Mutating a minibinder against a TetR-like domain

The target is a TetR-like C-terminal domain-containing protein from Burkholderiaceae: MSHTAAQHHFGDMSGVLSELAASGHRRLASALSSAMQNVKATQAGRQAVAHAYVRFAVDNPDLFRLMSRNELLDATRPALLEARRINARALARLHGVDDASARDSDQYGGPDIKQAIGMTSAWAYVHGLASLLIDGRLNALATATEGVRDAEDLVTAAIEQVRLVQSAPPERTKRG

The starting binder has 63 residues: MSLKDFFSSKNKKENKKIFKLAVEFLKEKGLDKDVDSDELFEEVVEKAYKDNPEAKEKYKKSK

Co-folded model of the target and the binder:
């Protein structure tokens, strides 16, 4: 009688929170993938994915924060590991890396260092924008800035105007 | 993760919101019968502090 069905399925609170965070990662990955499907240009696609990331955080602030609270989570749970992997593949689209296309010519199981730096930079930028926005830490800057109505406008402008590291073209031959 | 840190006063408000999300998640899974966020929270606290009554009392007074 002292046990709930949740405790039998998930073990403890860390288990419940980890499964919830895994659900959050899957929902984010779905939103990112959907944003890319409606855009053909690589730059516009990256911007669409960045906007979807920030929109997810604005619409789901508490879930978004949980997904980053590693001290609350059991990183060894298979569902969380898989959900983070799925989300990481969707986030690679911020840099323009498709896991299937990027790997068809190589045998190793991940990106090269230039790709990893670009993926890290793009993710850090959009995550930082989202986190600062939902925590209210951009409000003072937005108030002090002519031409923006609020912090969300400022984040939108940043996504539209800032160019992040891109995959290097193979000899200036990227058709464009 | 320390449950004492989870229930610290600086994270208490955020952690309560997270637990409400956990209850809604359990409802989606059909595991919510006779459970709400406070009941789930209290049951987890009881398990985590069963061998540490001093920490348990500190948590209950901070609620």
């Amino acid at each position: 009688m002292s046990h709930t069905a949740a405790q039998h399925h998930f073990g403890d609170m860390s288990g419940v929170l980890s499964e919830l965070a895994a659900s959050g990662h899957r929902r984010l990955a779905s939103a990112l993938s959907s944003a890319m499907q409606n855009v053909k240009a690589t730059q516009a696609g990256r911007q669409a994915v960045a906007h979807a990331y920030v929109r997810f955080a604005v619409d789901n602030p508490d879930l978004f924060r949980l997904m980053s609270r590693n001290e609350l989570l059991d990183a060894t749970r298979p569902a969380l590991l898989e959900a983070r992997r799925i989300n990481a593949r969707a986030l690679a689209r911020l840099h323009g890396v498709d896991d299937a296309s990027a790997r068809d010519s190589d045998q190793y199981g991940g990106p090269d260092i230039k790709q990893a730096i670009g993926m890290t930079s793009a993710w850090a930028y959009v995550h930082g924008l989202a986190s600062l926005l939902i925590d209210g830490r951009l409000n003072a800057l937005a108030t002090a800035t002519e031409g923006v109505r609020d912090a969300e406008d400022l984040v939108t402008a940043a996504i539209e105007q800032v160019r992040l590291v891109q995959s290097a073209p193979p000899e200036r031959t990227k058709r464009g | 993760m320390s449950l004492k840190d989870f229930f610290s006063s600086k994270n208490k408000k955020e952690n309560k919101k997270i637990f409400k999300l956990a209850v809604e998640f359990l409802k989606e899974k059909g595991l919510d019968k006779d459970v709400d966020s406070d009941e789930l929270f209290e049951e987890v606290v009881e398990k985590a502090y069963k061998d540490n009554p001093e920490a348990k009392e500190k948590y209950k007074k901070s609620k």

The site is mostly helical. It offers the hydrophobic target residues F10, M13, V16, L17, L20, L63, L66 and L72, along with polar and charged ones such as H3, Q7, D62, R65 and R69. Every structure and binding outcome here is computed, and nothing has been measured. Each variant is made from the incumbent, the best design so far, and compared with it. Mutations are always in the binder.

Problem: What does L21→Y, in helix 2, do to target engagement?

Solution: Predicted engagement is much weaker. L21 rests against target L20, D62 and L63, whereas the tyrosine variant cannot be placed reliably. A plausible inference is that this spot suits a compact aliphatic side chain better than a long ring with a hydroxyl.

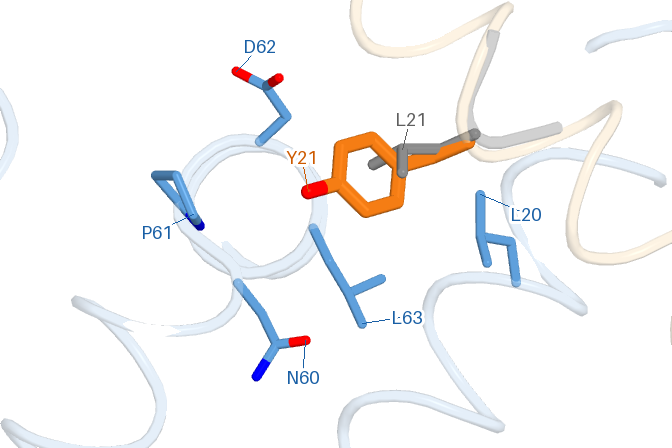
L21→Y near target L20, D62 and L63, with the old side chain gray, the new one orange and target residues blue. These views use one predicted model apiece and draw its polar contacts as dashes; some don't hold up in repeat predictions, and the text doesn't count them.

Problem: Is S9→M, in the loop after helix 1, worth keeping?

Solution: Yes, predicted binding improves. Serine has no lasting partner, while methionine reaches target L72, probably covering hydrophobic surface that serine is too short to meet. Elsewhere, binder L40 gains target A6, and binder L26, L31 and V35 lose target A6, H9 and T4 respectively. This variant becomes the incumbent.

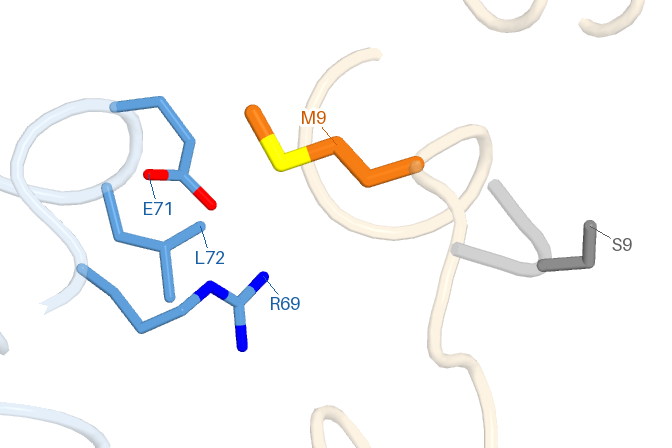
S9→M near target R69, E71 and L72, with the old binder laid onto the new pose.

Problem: Is the F19→M variant, altered in helix 2, a stronger binder than the incumbent?

Solution: No, it is predicted to be far weaker. F19 touches target F10 and M13; methionine keeps only M13, and the binder changes position. Both side chains are hydrophobic, so the ring's breadth and rigidity seem to matter.

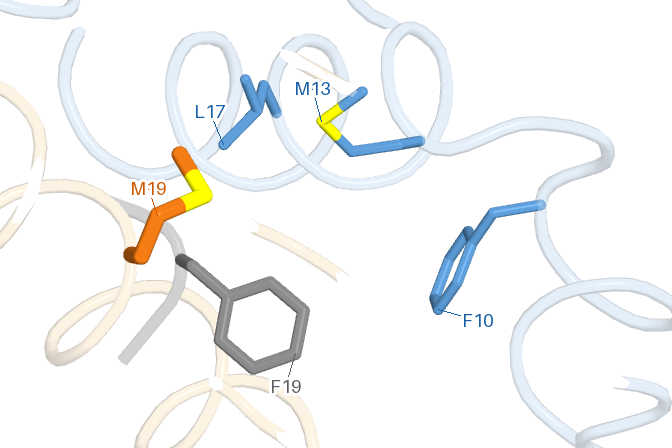
F19→M beside target F10, M13 and L17.

Problem: Should E43→K, in helix 3, be avoided?

Solution: In this incumbent, yes: modelled binding drops. Glutamate hydrogen-bonds to target H3 and Q7. Lysine still touches H3 but loses that bonding, which may be the cost of replacing an acceptor with a donor. Binder D32 gains a contact with target S2, but the variant is set aside.

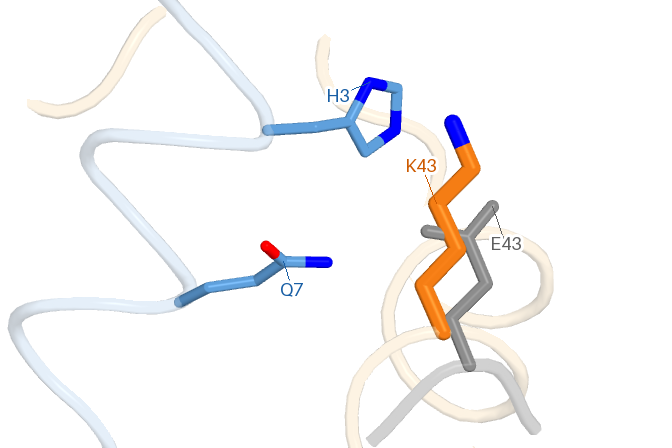
E43→K beside target H3 and Q7.

Problem: Do K17→R, N52→D and K60→L together make a stronger or a weaker candidate?

Solution: Stronger, the prediction suggests. In helix 2, K17 already touches target D62, and arginine adds a salt bridge to it, although it also lies near the like charge of target R65. Loop position 52 and position 60 in helix 4 have no steady target partner before or after. The salt bridge is an attractive explanation, but no mutation is isolated. All three pass into the new incumbent.

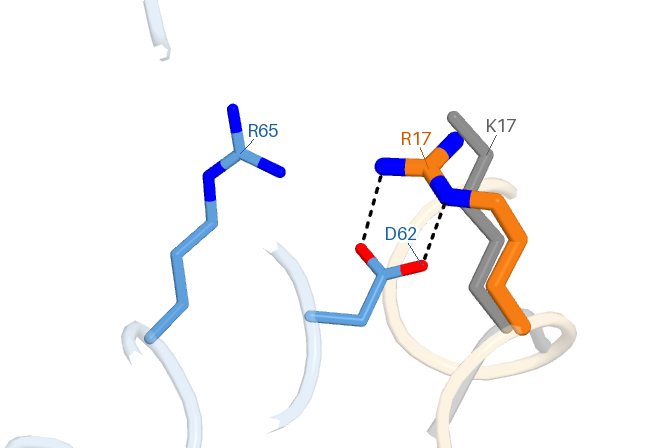
K17→R beside target D62 and R65.

Problem: In what direction, if any, does the loop mutation D32→L move binding?

Solution: Predicted binding stays about level. Leucine meets target A6 and H9, where aspartate has no regular contact. Binder L31 gains a backbone hydrogen bond to target H9, and binder K47 reaches Q7. However, L31 leaves target A6 and binder L40 leaves Q7 and F10. Gains and losses appear to cancel, and the incumbent stays.

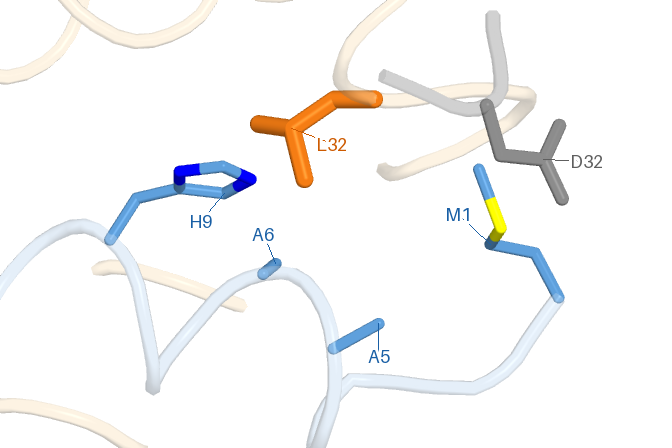
D32→L near target A6 and H9.

Problem: What follows for engagement when E43→K is made in the present incumbent?

Solution: Probably no change, by the prediction. Glutamate's hydrogen bonds to target H3 and Q7 give way to lysine touching both, with a backbone hydrogen bond to Q7, while binder V35 loses H3. Holding on to Q7 may explain why the earlier penalty is absent. The same mutation can fare differently in different backgrounds. E43 is retained.

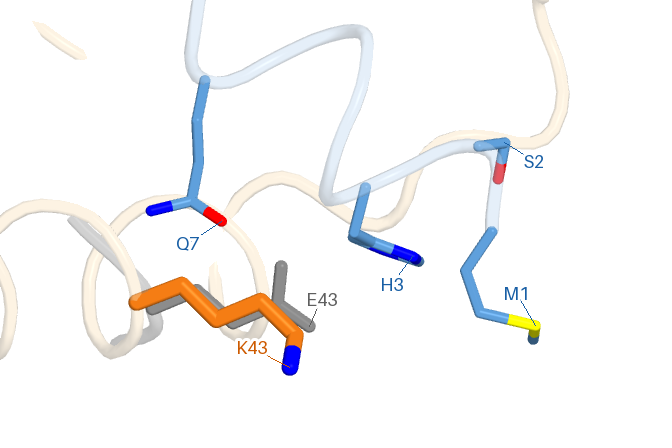
E43→K near target H3 and Q7.

Problem: Is N15→A, in helix 2, worth adopting?

Solution: No, computed binding declines. Asparagine hydrogen-bonds to target R69, which alanine's methyl group cannot do. Binder F6 also loses target L72, and binder E14 loses target R65. The amide may therefore help position its neighbours as well as making its own bond.

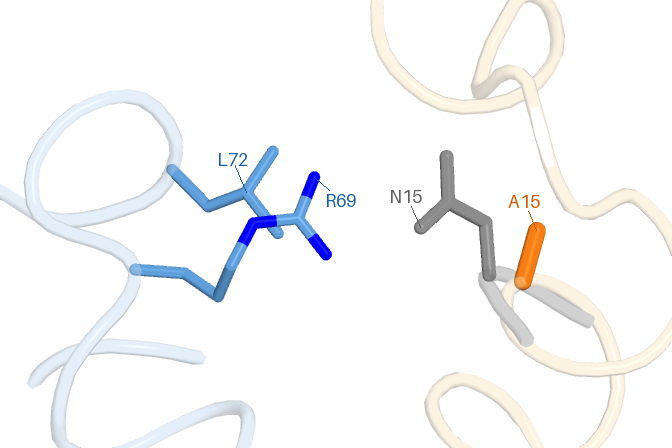
N15→A near target R69 and L72.

Problem: Does the variant with F6→V, L21→W and L40→N bind more strongly than the incumbent?

Solution: No, the prediction is far weaker, with no dependable bound arrangement. In the incumbent, F6 in helix 1 covers target M13, L17 and L72; L21 meets L20, D62 and L63; and L40 in helix 3 meets A6, Q7 and F10. These hydrophobic side chains become smaller, bulkier and polar respectively. Blame cannot be divided, though tryptophan at 21 echoes the tyrosine result.

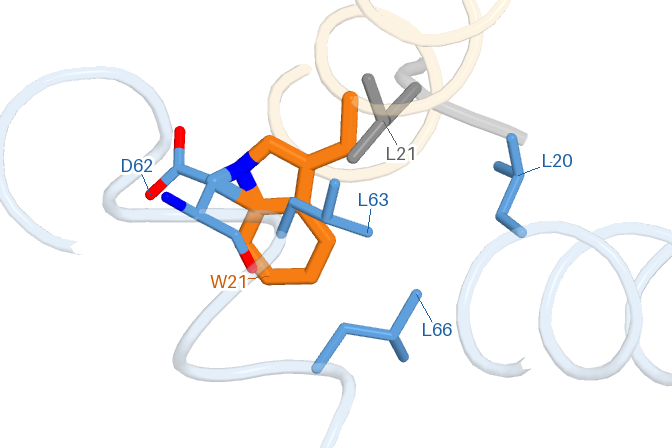
L21→W near target L20, D62, L63 and L66.

Problem: Should N11→P, in the loop before helix 2, be avoided?

Solution: Yes, predicted binding falls. Asparagine only grazes target R69, and proline has no steady contact. So small a loss hardly explains the outcome; proline's restricted backbone may disturb the loop.

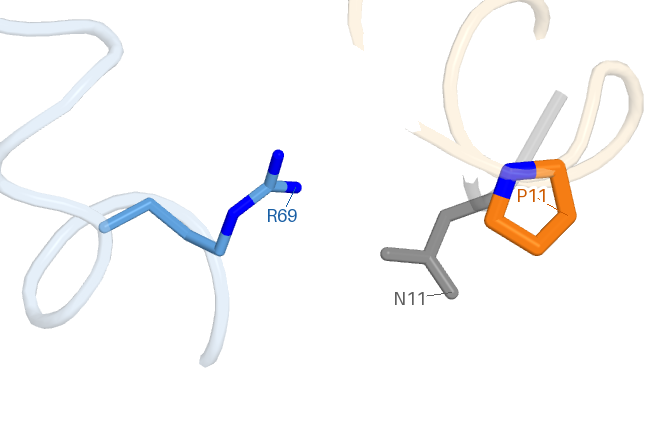
N11→P near target R69.

Problem: Do M9→L, N15→D and L60→K give a stronger or a weaker candidate?

Solution: Much weaker, according to the prediction. M9 spans target E71 and L72, while leucine keeps only L72. Aspartate at 15 loses the hydrogen bond to target R69, although its charge looks complementary. Position 60 remains out of contact. Binder E14 and I18 also lose target R65 and L66 respectively. No single cause is isolated, but opposite charges evidently do not guarantee a salt bridge.

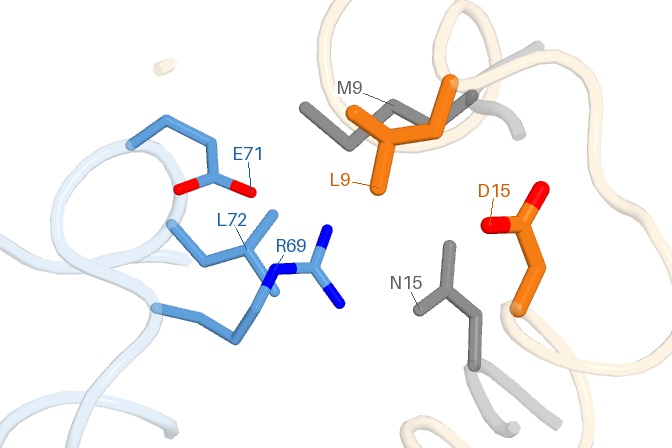
M9→L and N15→D near target R69, E71 and L72.

Problem: Which way, if any, do N15→I, I18→H and D36→I move binding?

Solution: Sharply downward in the prediction, and no trustworthy complex emerges. Isoleucine's side chain cannot reproduce the N15 hydrogen bond to target R69. Histidine brings polarity to helix 2 where I18 lies against target L17 and L66. D36, in a loop, has only brushed target H3. The first two mutations look the likelier causes, but this variant cannot separate them.

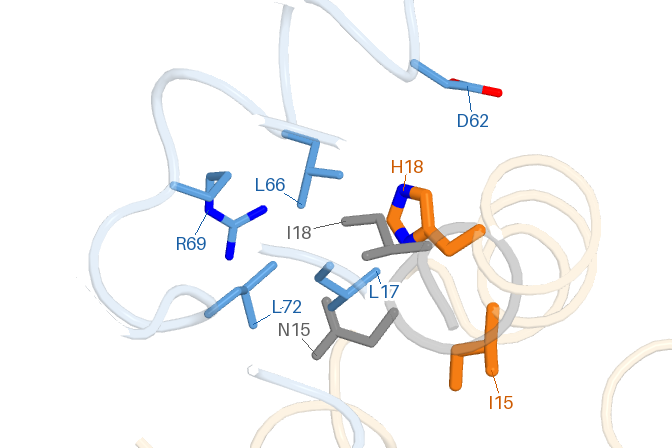
I18→H and N15→I near target L17, L66 and R69.

Problem: What is the consequence of D36→E for engagement?

Solution: Probably weaker engagement, as modelled. Aspartate's faint contact with target H3 disappears, and binder L40 loses target F10. The charge is unchanged, so the longer side chain may unsettle the loop leading into helix 3, though the contacts do not show how.

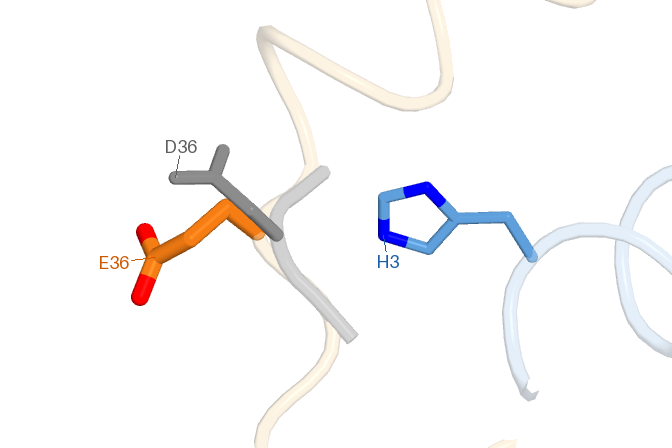
D36→E near target H3.

Problem: Are K10→M, E14→D and L21→D worth keeping as a set?

Solution: No, predicted binding declines steeply, and the binder's placement becomes uncertain. Loop residue K10 has only a marginal contact with target R69. E14, in helix 2, touches target R65 and forms a salt bridge with R69, which the shorter aspartate may struggle to reach. Aspartate at 21 would put a negative charge beside target L20, L63 and the acidic D62. That looks unfavorable, but its share of the loss is unknown.

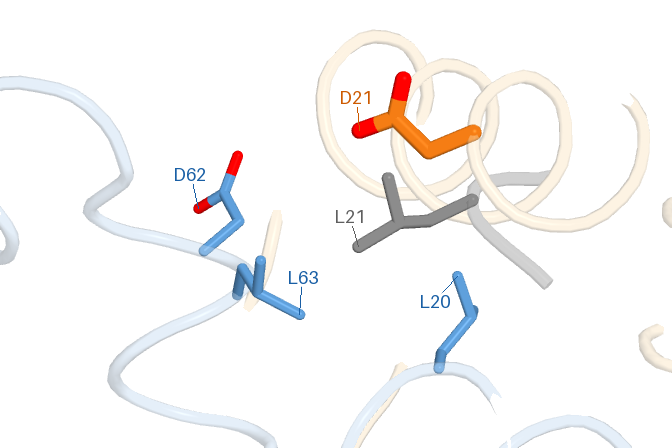
L21→D near target L20, D62 and L63.

Problem: Is the variant with L26→F, E39→R and K47→M a stronger binder than the incumbent?

Solution: No, it is computed to be weaker. At the end of helix 2, phenylalanine keeps leucine's contacts with target F10 and V16 but trades H9 for A6. In helix 3, arginine loses E39's contact with target H3, while methionine at 47 exchanges a glancing touch on Q7 for D12, M13 and V16. The binder moves: its L3 gains target S14 and L72 and its F6 gains R69, but its M1 and F6 leave target M13 and its M9 leaves L72. The new contacts apparently fail to repay the disruption.

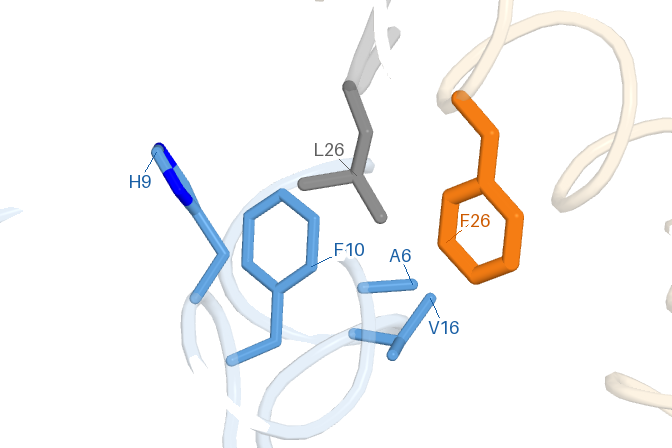
L26→F near target A6, H9, F10 and V16.

Problem: Should the combination F19→E, E39→R and L40→I be avoided?

Solution: Yes, predicted binding drops heavily. Glutamate at 19 gives up target F10 and M13, arginine at 39 leaves H3 and just skims target M1, and isoleucine at 40 meets M13 instead of A6, Q7 and F10. In the altered pose, binder F25 and K29 reach target F10 and binder L26 reaches A6, but binder M1 loses target M13 and L72, and binder L3 loses M13. A charge in place of the F19 ring is a reasonable suspect, given the methionine result, though it is not isolated here.

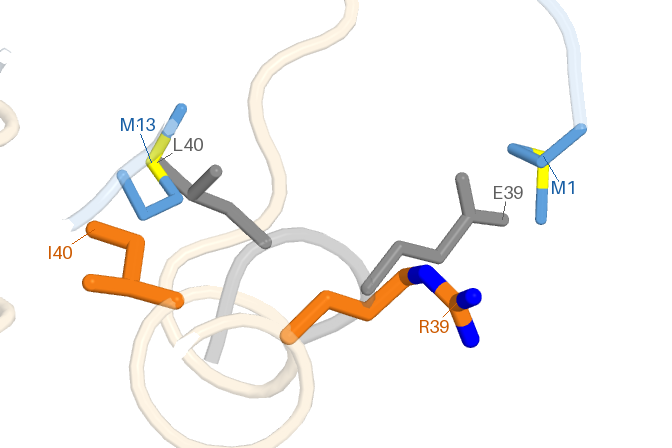
L40→I and E39→R near target M1 and M13, with the old binder laid onto the new pose.

The best design overall carries S9→M, K17→R, N52→D and K60→L. It is predicted to bind far better than the start, with a confidently modelled interface.

Its sequence is: MSLKDFFSMKNKKENKRIFKLAVEFLKEKGLDKDVDSDELFEEVVEKAYKDDPEAKEKYLKSK

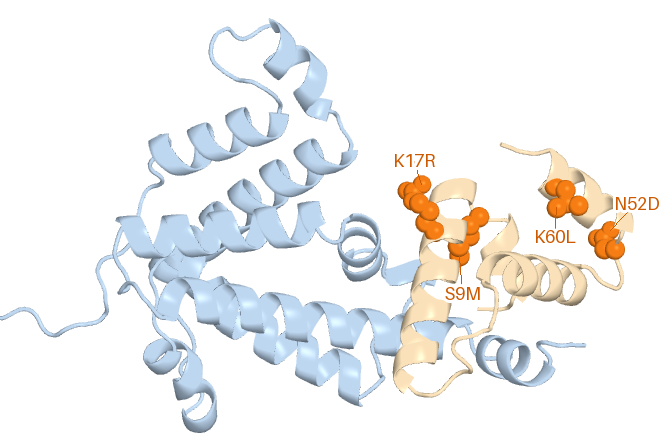
The final complex, with the target pale blue, the binder pale orange and side chains that differ from the start as orange spheres.

What, then, does this target want? The predictions favor a hydrophobic face on binder helix 2, with leucine at 21 against target L20 and L63 and an aromatic ring at 19 against F10 and M13. Binder F6, I18, F25, L26 and L40 extend that face, though none is tested alone. A long hydrophobic side chain at 9, reaching target L72, is also favored.

Around this core, the predictions favor asparagine at 15 for its hydrogen bond to target R69. The best design also pairs binder E14 with target R69 and binder R17 with target D62, although their separate contributions are unresolved. Glutamate at 43, facing target H3 and Q7, does at least as well as lysine.

The predictions discourage bulky rings or charge at 21, losing the ring at 19 or the amide at 15, proline at 11 and glutamate at 36. They also counsel against adding contacts at the edge of the site when these displace contacts the binder already makes.